Minibinder design against a Dehalobacter Crp transcriptional regulator

Target, a Crp transcriptional regulator from an unclassified Dehalobacter (possibly a single domain): MKEMFSSILRSQRVSKTLIEAGEKEFYKKNTTIASPGEIIDKFYYILKGRVLCIEYSPEGNEKIEFILEDGSIFLESNLLFDVPAFTYFKAVEDSYIIHLSKNKLMELILNNLDISLFIMESLTKKFFSSMSRIEELLFHDVEWRICNLFISMAKSYGIETENMIKLGAAEQDVIFSIS

Starting minibinder, 68 residues: SKRLANFYLKALKELLEILIEDGDPDNREYFEEALEILNEVDDDDDDDFDDVDDKIFEFYFIIVEKID

The two are predicted to dock like this:
């Protein structure tokens, strides 16, 4: 609870920092922001909107790796490694997005602990999202994996286990936390 | 996909390496501890999701508890 409250305040400071450091751009619904093979020279922070990370199989089947909503970043990893995009990133509603250069990314990581921790949290969520969609035949319960994340966080922060009766509500909250 | 998951795990490690090398030395020990935990996550054992989850939560706990 206390850490959850602290995370909210960090999110506000992160948002202010990224707005001031970057440039705001509007993306109309269904706009492709990045495609596989594209050279990446900036990363993105969503002020308002929704962006999908999409892979296509050789057969042309669409696989949504994760969904990014308000307060999410993307392509920061590709920028860190100087590698092209591997996936599509597509705005699926009208979106307002801040973009920032690699120089700004490095400056912020080294000089702003709030940003470093925010990026670590984002990468952790993307890792879990990407793992939970690895194999459809082994995919037995994405919702249970997400709920286990919340249960484990509650245990880590010393939250009372008696409040675990809210597992149904946690499923909805977990969907938002992946963003 | 497993390829994408591995990419993000490598990104986490890279971010930690940057912070250990060039970041605030007051937190270096905690970043080194976090990196050591992430290095225990092995691609060859990916079918053991519970062990991977435990390691990632241990990493996150260090970040939240000891640095923040």
């Amino acid at each position: 609870m206390k850490e959850m409250f602290s995370s909210i305040l960090r999110s506000q400071r992160v948002s202010k920092t990224l707005i001031e450091a970057g440039e705001k751009e509007f993306y109309k619904k269904n706009t492709t922001i990045a495609s596989p093979g594209e050279i990446i020279d900036k990363f993105y922070y969503i002020l308002k909107g929704r962006v999908l990370c999409i892979e296509y199989s050789p057969e042309g089947n669409e696989k949504i790796e994760f969904i990014l909503e308000d307060g999410s970043i993307f392509l920061e990893s590709n920028l860190l490694f100087d590698v092209p995009a591997f996936t599509y990133f597509k705005a699926v509603e009208d979106s307002y997005i801040i973009h920032l250069s690699k120089n700004k990314l490095m400056e912020l990581i080294l000089n702003n602990l709030d940003i470093s921790l925010f990026i670590m949290e984002s990468l952790t969520k993307k890792f879990f999202s990407s793992m939970s969609r690895i194999e459809e035949l082994l995919f037995h319960d994405v919702e249970w994996r997400i709920c286990n994340l919340f249960i484990s966080m509650a245990k880590s922060y010393g939250i009372e286990t008696e409040n675990m009766i809210k597992l149904g509500a946690a499923e909805q909250d977990v969907i938002f936390s992946i963003s | 996909s497993k390829r994408l998951a591995n990419f993000y795990l490598k990104a986490l490690k890279e971010l930690l390496e940057i912070l250990i090398e060039d970041g605030d030395p007051d937190n270096r020990e905690y970043f080194e501890e976090a990196l050591e935990i992430l290095n225990e996550v092995d691609d060859d054992d990916d079918d053991d999701f519970d062990d991977v989850d435990d390691k990632i939560f241990e990493f996150y706990f260090i970040i939240v508890e000891k640095i923040d």

All structures and binding effects here were computed rather than measured, so however plausible, they remain predictions.

The first variant changed binder Tyr8 to Leu and Asp53 to Tyr. Tyr8 had lain against target Phe66, Ser77, Leu123, Lys126 and Phe127, while Asp53 touched target Phe128 and formed a salt bridge with Arg145. Predicted binding moved neither up nor down, and the starting design stayed. Leu8 kept only target Lys126 and Phe127, while Tyr53 traded the salt bridge for broader packing, so losses and gains may have cancelled.

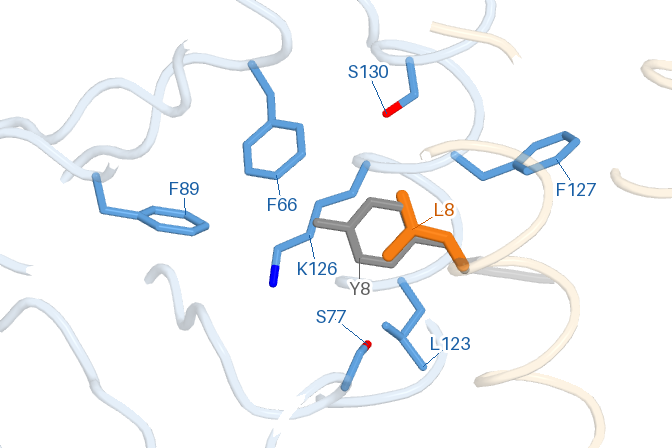
Tyr8 to Leu near target Phe66, Lys126 and Phe127, with the old side chain gray, the new one orange and target residues blue. Throughout, dashed lines are the polar contacts of just the one model drawn; the text follows the consensus of the predictions, so the two can differ.

Next came Ser1 to Gln with Phe59 to Trp. Ser1 had hydrogen-bonded to target Glu55, Glu65 and Ser130, and Phe59, in helix 3, grazed target Met120 and Thr124. This variant was dropped, with weaker predicted binding. Gln1 lost those bonds, and Trp59 met target Met120 while binder Ile63 lost it. Either mutation could have been responsible.

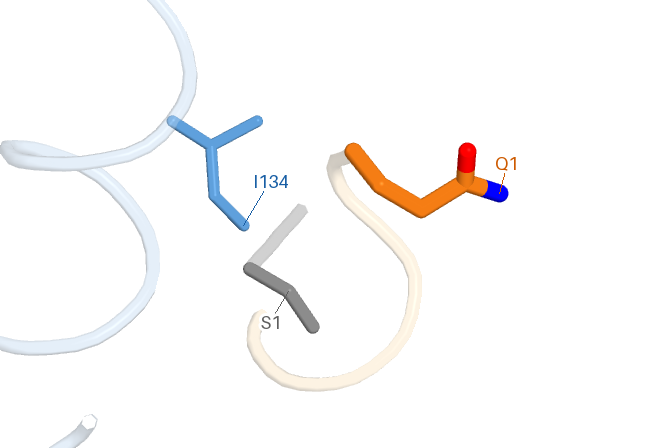
Ser1 to Gln near target Ile134, with the old binder overlaid on the new pose.

Phe59 to Trp was then paired with Gly23 to Tyr, in a loop that skimmed target Leu110. This binder was expected to bind less avidly than the starting design. Tyr23 found no lasting partner, and Trp59 again met target Met120. The shared tryptophan may have been too bulky, though losing a flexible glycine could also have mattered.

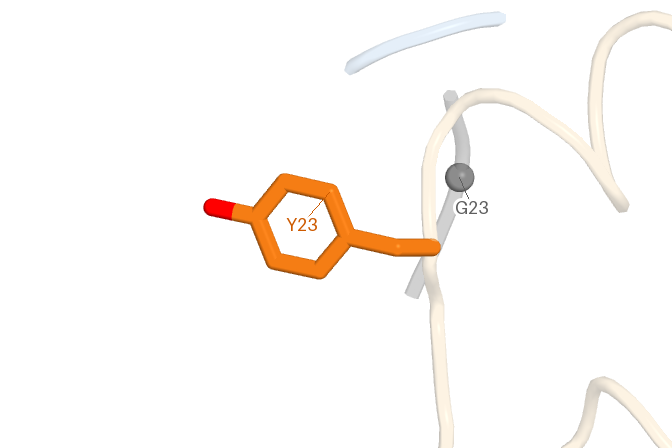
Gly23 to Tyr, with the old binder overlaid on the new pose and no target residue close enough to draw.

Another variant combined Lys10 to Phe, Ala11 to Ile, Phe31 to Arg and Tyr60 to Lys. Lys10 and Ala11 had touched target Phe81, Ala11 also Leu123; Phe31 rested on target Met120, and Tyr60 brushed Glu121. Judged against the starting design, the set diminished predicted binding. The pose shifted, Phe10 and Lys60 made no stable contact, and Arg31 lay on target Met153. Ile11 added target Ser77 as binder Phe7 lost target Phe81, which hinted at crowding.

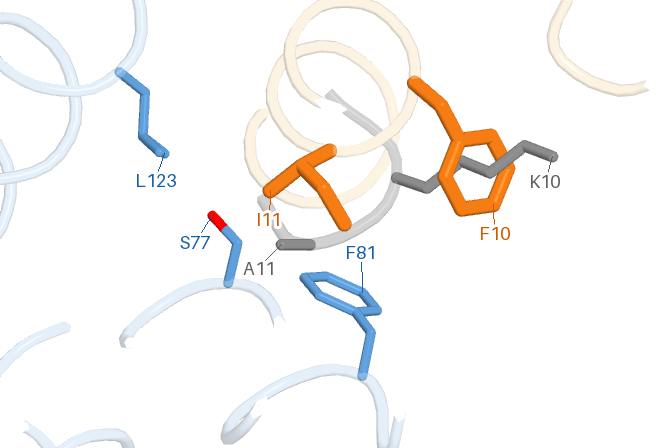
Ala11 to Ile and Lys10 to Phe beside target Ser77, Phe81 and Leu123.

Leu12 to Phe, Leu16 to Lys, Ile18 to Met and Ile63 to Leu followed. Leu12, Leu16 and Ile63 had all covered target Met120, Leu12 also Leu123, and Ile18 touched target Met106. The modeled complex suggested much looser binding. The binder shifted, Lys16 scarcely reached target Met120, and Leu63 moved to target Leu117, although Phe12 and Met18 kept their partners. Disturbing the nonpolar cover over Met120 was a likely cause.

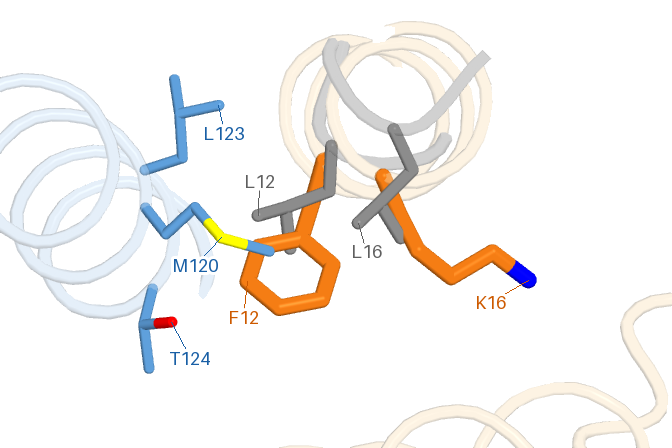
Leu12 to Phe and Leu16 to Lys beside target Met120, Leu123 and Thr124.

The next set was Leu4 to Met, Leu12 to Met, Asp53 to Tyr and Tyr60 to Met. Leu4 had touched target Glu65, Thr87 and Ser130, and the others sat as described above. Predicted binding went up, making this the best design so far, and all four mutations were carried forward. Met4 reached target Phe86, Met12 and Met60 both reached target Thr124, and Tyr53 spread over target Phe128, Met131, Val142 and Arg145. Flexible methionines may have fitted the surface more closely, but no mutation was tested alone.

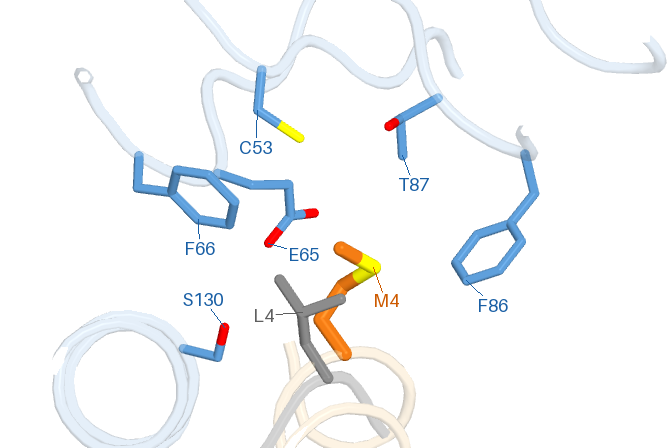
Leu4 to Met among target Glu65, Phe66, Phe86 and Thr87.

On that background came Ser1 to Val, Phe49 to Met, Tyr53 to Met and Phe57 to Trp. Ser1 had bonded to target Glu65 and Ser130, and the three helix 3 aromatics covered a patch including target Phe128, Met131, Arg145 and Leu149. The variant was discarded for weaker predicted binding. Val1 lost the bonds, and Met49, Met53 and Trp57 kept only target Met131, Phe128 and Leu149, respectively. Thinner packing and the released N-terminus could both have contributed.

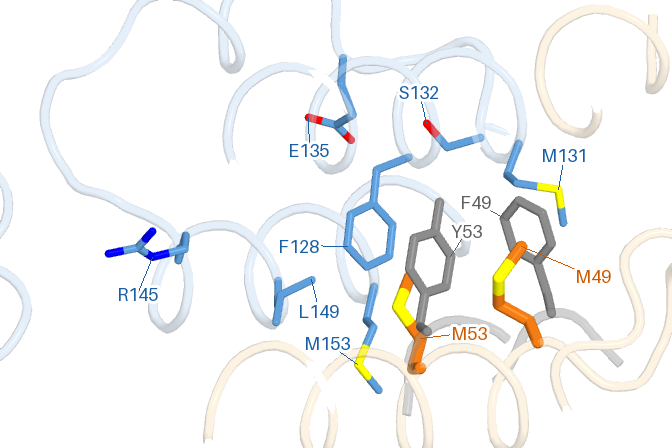
Tyr53 to Met and Phe49 to Met near target Phe128, Met131 and Arg145.

Leu15 to Ile was tried with binder Glu65 to Asp. Leu15 had sat against target Ile109, Ile119 and Met120, while Glu65 had no regular partner. This binder was expected to bind about as avidly as the best design so far, which was retained. Ile15 kept the same neighbors, suggesting that either aliphatic shape fitted. Asp65 lay near the like-charged target Glu3 without evident net cost.

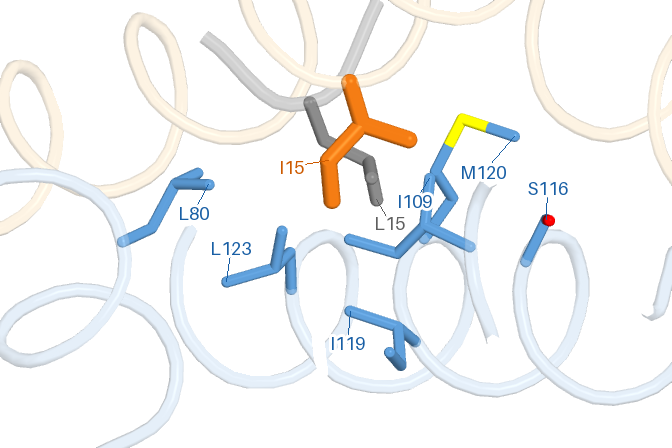
Leu15 to Ile against target Ile109, Ile119 and Met120.

Two loop mutations followed, Asp46 to Leu and Ile67 to Val. Asp46 had made no consistent contact, and Ile67 lay on target Leu113 and Leu117. Judged against the best design so far, the pair improved predicted binding, and both were carried forward. Leu46 reached target Met131, Val67 kept both leucines, and binder Met60 gained target Phe128. Replacing an idle charge with nonpolar contact plausibly helped, although its share could not be separated from that of Val67.

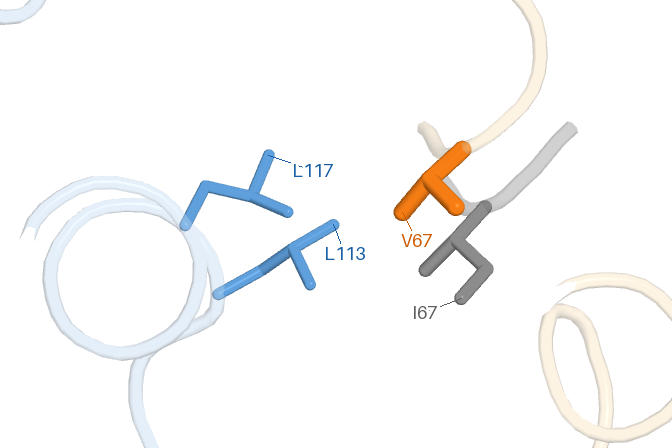
Ile67 to Val beside target Leu113 and Leu117.

The next variant carried Ala5 to Leu, Leu9 to Tyr, Asp22 to Glu and Phe49 to His. Ala5 had faced target Phe127, Ser130 and Met131; Leu9, Asp22 and Phe49 touched target Phe127, Leu110 and Met131, respectively. The model suggested looser binding than for the best design so far. All four positions kept their partners, and Leu5 added target Ile134, but binder Leu46 lost target Met131. Larger side chains near target Phe127 may have fitted poorly.

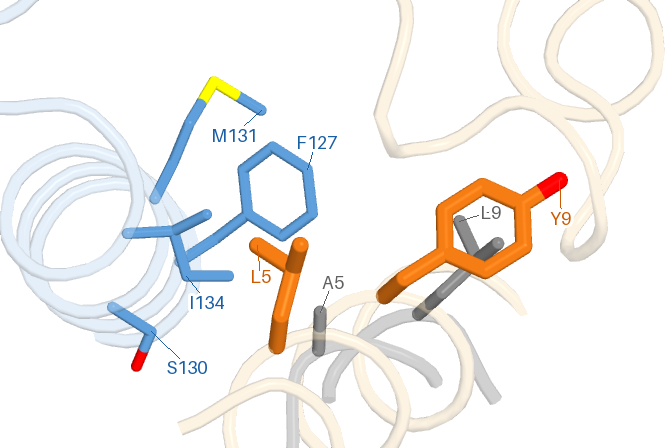
Ala5 to Leu and Leu9 to Tyr near target Phe127, Ser130, Met131 and Ile134.

Tyr8 to Leu returned, now with Asp68 to Gly. Tyr8 had touched target Phe66, Ser77, Lys126 and Phe127, and Asp68 only grazed target Leu113. Predicted binding stayed level, and neither mutation was adopted. Leu8 again kept just target Lys126 and Phe127, and Gly68 remained marginal. The aromatic ring at position 8 therefore seemed dispensable.

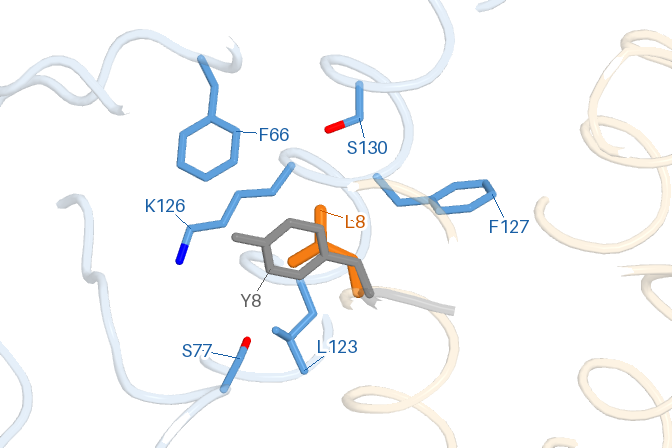
Tyr8 to Leu among target Phe66, Ser77, Lys126 and Phe127.

Glu14 to Arg, Asp22 to Gly, Phe49 to Ile and Asp68 to Asn came together. The old residues had touched target Phe81, Leu110, Met131 and, faintly, Leu113, respectively. The variant brought no predicted gain or loss and was set aside. Arg14 added target Leu80, Ile49 switched to target Leu138, and Gly22 and Asn68 made only glancing contact. These positions appeared fairly tolerant.

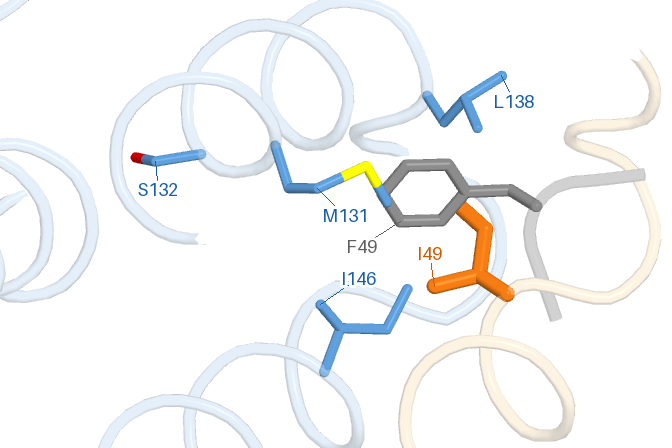
Phe49 to Ile near target Met131 and Leu138.

Lys2 to Arg and Asp54 to Ser altered two residues without stable target contacts. This binder was expected to bind as avidly as the best design so far, which stood. Arg2 just brushed target Ile134 and Ser54 stayed free, probably leaving the interface much as before.

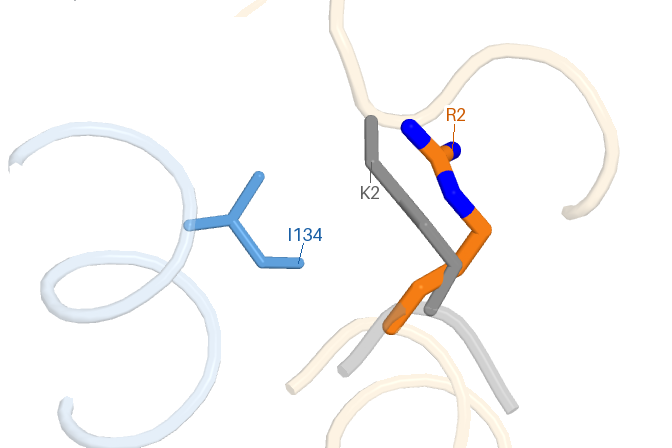
Lys2 to Arg near target Ile134.

Ser1 to Leu was combined with Asp54 to Tyr. Ser1 had shared a backbone hydrogen bond with target Ser130, and Asp54 was unengaged. Against the best design so far, the pair diminished predicted binding. Leu1 lay on target Ile134 and Leu137, and Tyr54 on target Met153. The added packing may not have repaid the lost hydrogen bond, which every Ser1 replacement had given up.

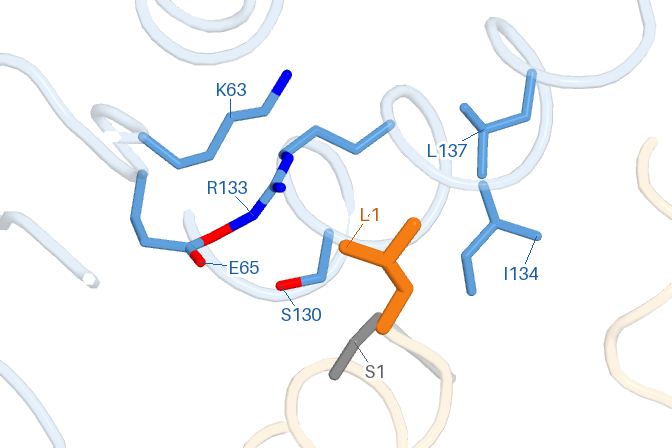
Ser1 to Leu near target Ser130, Ile134 and Leu137.

Phe7 to Tyr and Leu9 to Phe both changed helix 1. Phe7 had nestled among target Ser77, Asn78, Phe81, Val83 and Phe86, and Leu9 touched target Phe127. The modeled complex pointed to looser binding. Tyr7 hydrogen-bonded to target Ser77 and the Asn78 backbone but lost Phe81 and Val83, so its hydroxyl may have pulled the ring from its nonpolar seat. Phe9 kept target Phe127, but as in the Tyr9 variant, binder Leu46 lost target Met131.

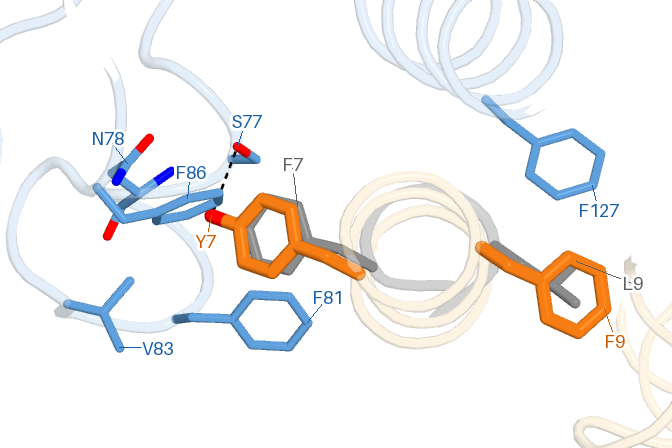
Phe7 to Tyr and Leu9 to Phe with target Ser77, Asn78, Phe81, Phe86 and Phe127.

Another set was Lys10 to Val, Phe31 to Trp, Phe57 to Gln and Asp68 to Ile. Lys10 had touched target Phe81, Phe57 lay on target Phe128 and Leu149, and the other two skimmed target Leu113. Predicted binding moved in neither direction, so nothing was carried forward. Val10 kept target Phe81, Trp31 settled on target Leu113, and Ile68 reached target Leu117, Ser156 and Tyr157. These gains may have been offset as Gln57 and binder Met60 lost target Phe128.

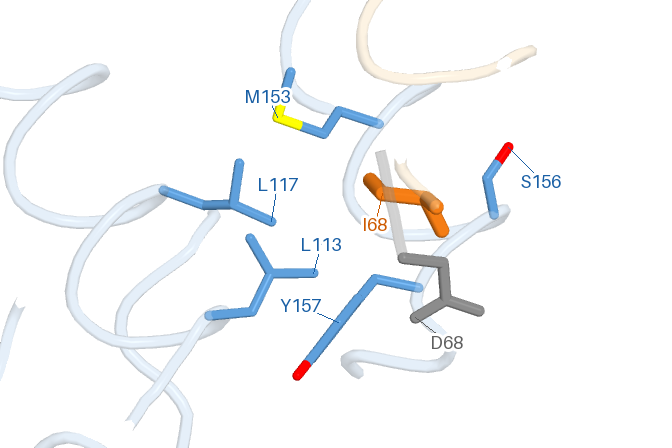
Asp68 to Ile near target Leu113, Leu117, Ser156 and Tyr157.

Lys10 to Arg was paired with binder Glu65 to Lys. Lys10 had rested on target Phe81, and Glu65 had no lasting contact. This variant was dropped as a weaker predicted binder. Arg10 kept target Phe81 and Lys65 stayed free. Binder Phe7 lost target Val83 and Val67 lost target Leu113, but the mutated residues' own contacts did not explain the result.

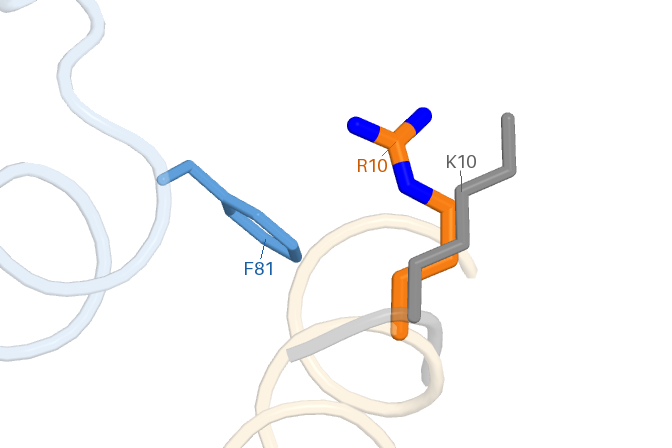
Lys10 to Arg beside target Phe81.

Asp54 to Tyr was also tried with Ile63 to Glu. Asp54 had no target partner, whereas Ile63 lay on target Met120. This binder was expected to bind far less avidly than the best design so far. Neither new residue held a contact, and the pose shifted. A charge probably suited this nonpolar site badly, though Leu63 had also accompanied a large predicted loss, so shape may have mattered too.

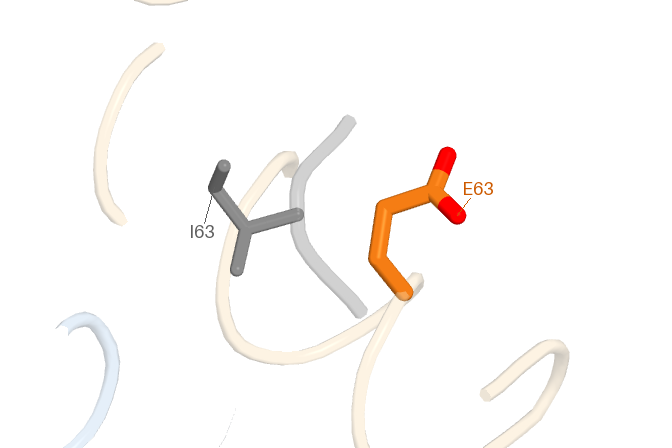
Ile63 to Glu, with the old binder overlaid on the new pose and no target residue close enough to draw.

The best design overall carried Leu4 to Met, Leu12 to Met, Asp46 to Leu, Asp53 to Tyr, Tyr60 to Met and Ile67 to Val. It was predicted to bind better than the start, with a confidently modeled interface.

Final sequence: SKRMANFYLKAMKELLEILIEDGDPDNREYFEEALEILNEVDDDDLDDFDDVYDKIFEFMFIIVEKVD

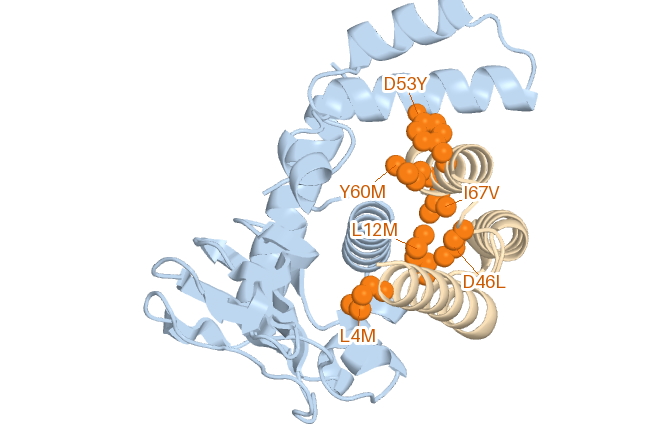
The final complex, with the target pale blue, the binder pale orange and side chains that differ from the start as orange spheres.

The predictions favored broad nonpolar cover of the target's helices. In binder helix 1, that meant Phe7 against target Phe81 and Phe86, small Ala5 and Ala11, Leu9 on target Phe127, and aliphatic or methionine side chains at positions 12, 15 and 16 around target Met120. Binder Ile63 completed that cover, while Ile56 and Met60 met target Phe128, Leu46 met target Met131, and Val67 met target Leu113 and Leu117. Binder Ser1 supplied a backbone hydrogen bond to target Ser130. Binder positions 2, 8, 14 and 68 appeared tolerant.

The predictions argued against replacing binder Ser1 or Ile63, placing charges against target Met120, adding a hydroxyl to binder Phe7, and using aromatics at binder position 9 or tryptophan at 59. Since every variant combined mutations, these single-position preferences remained inferences.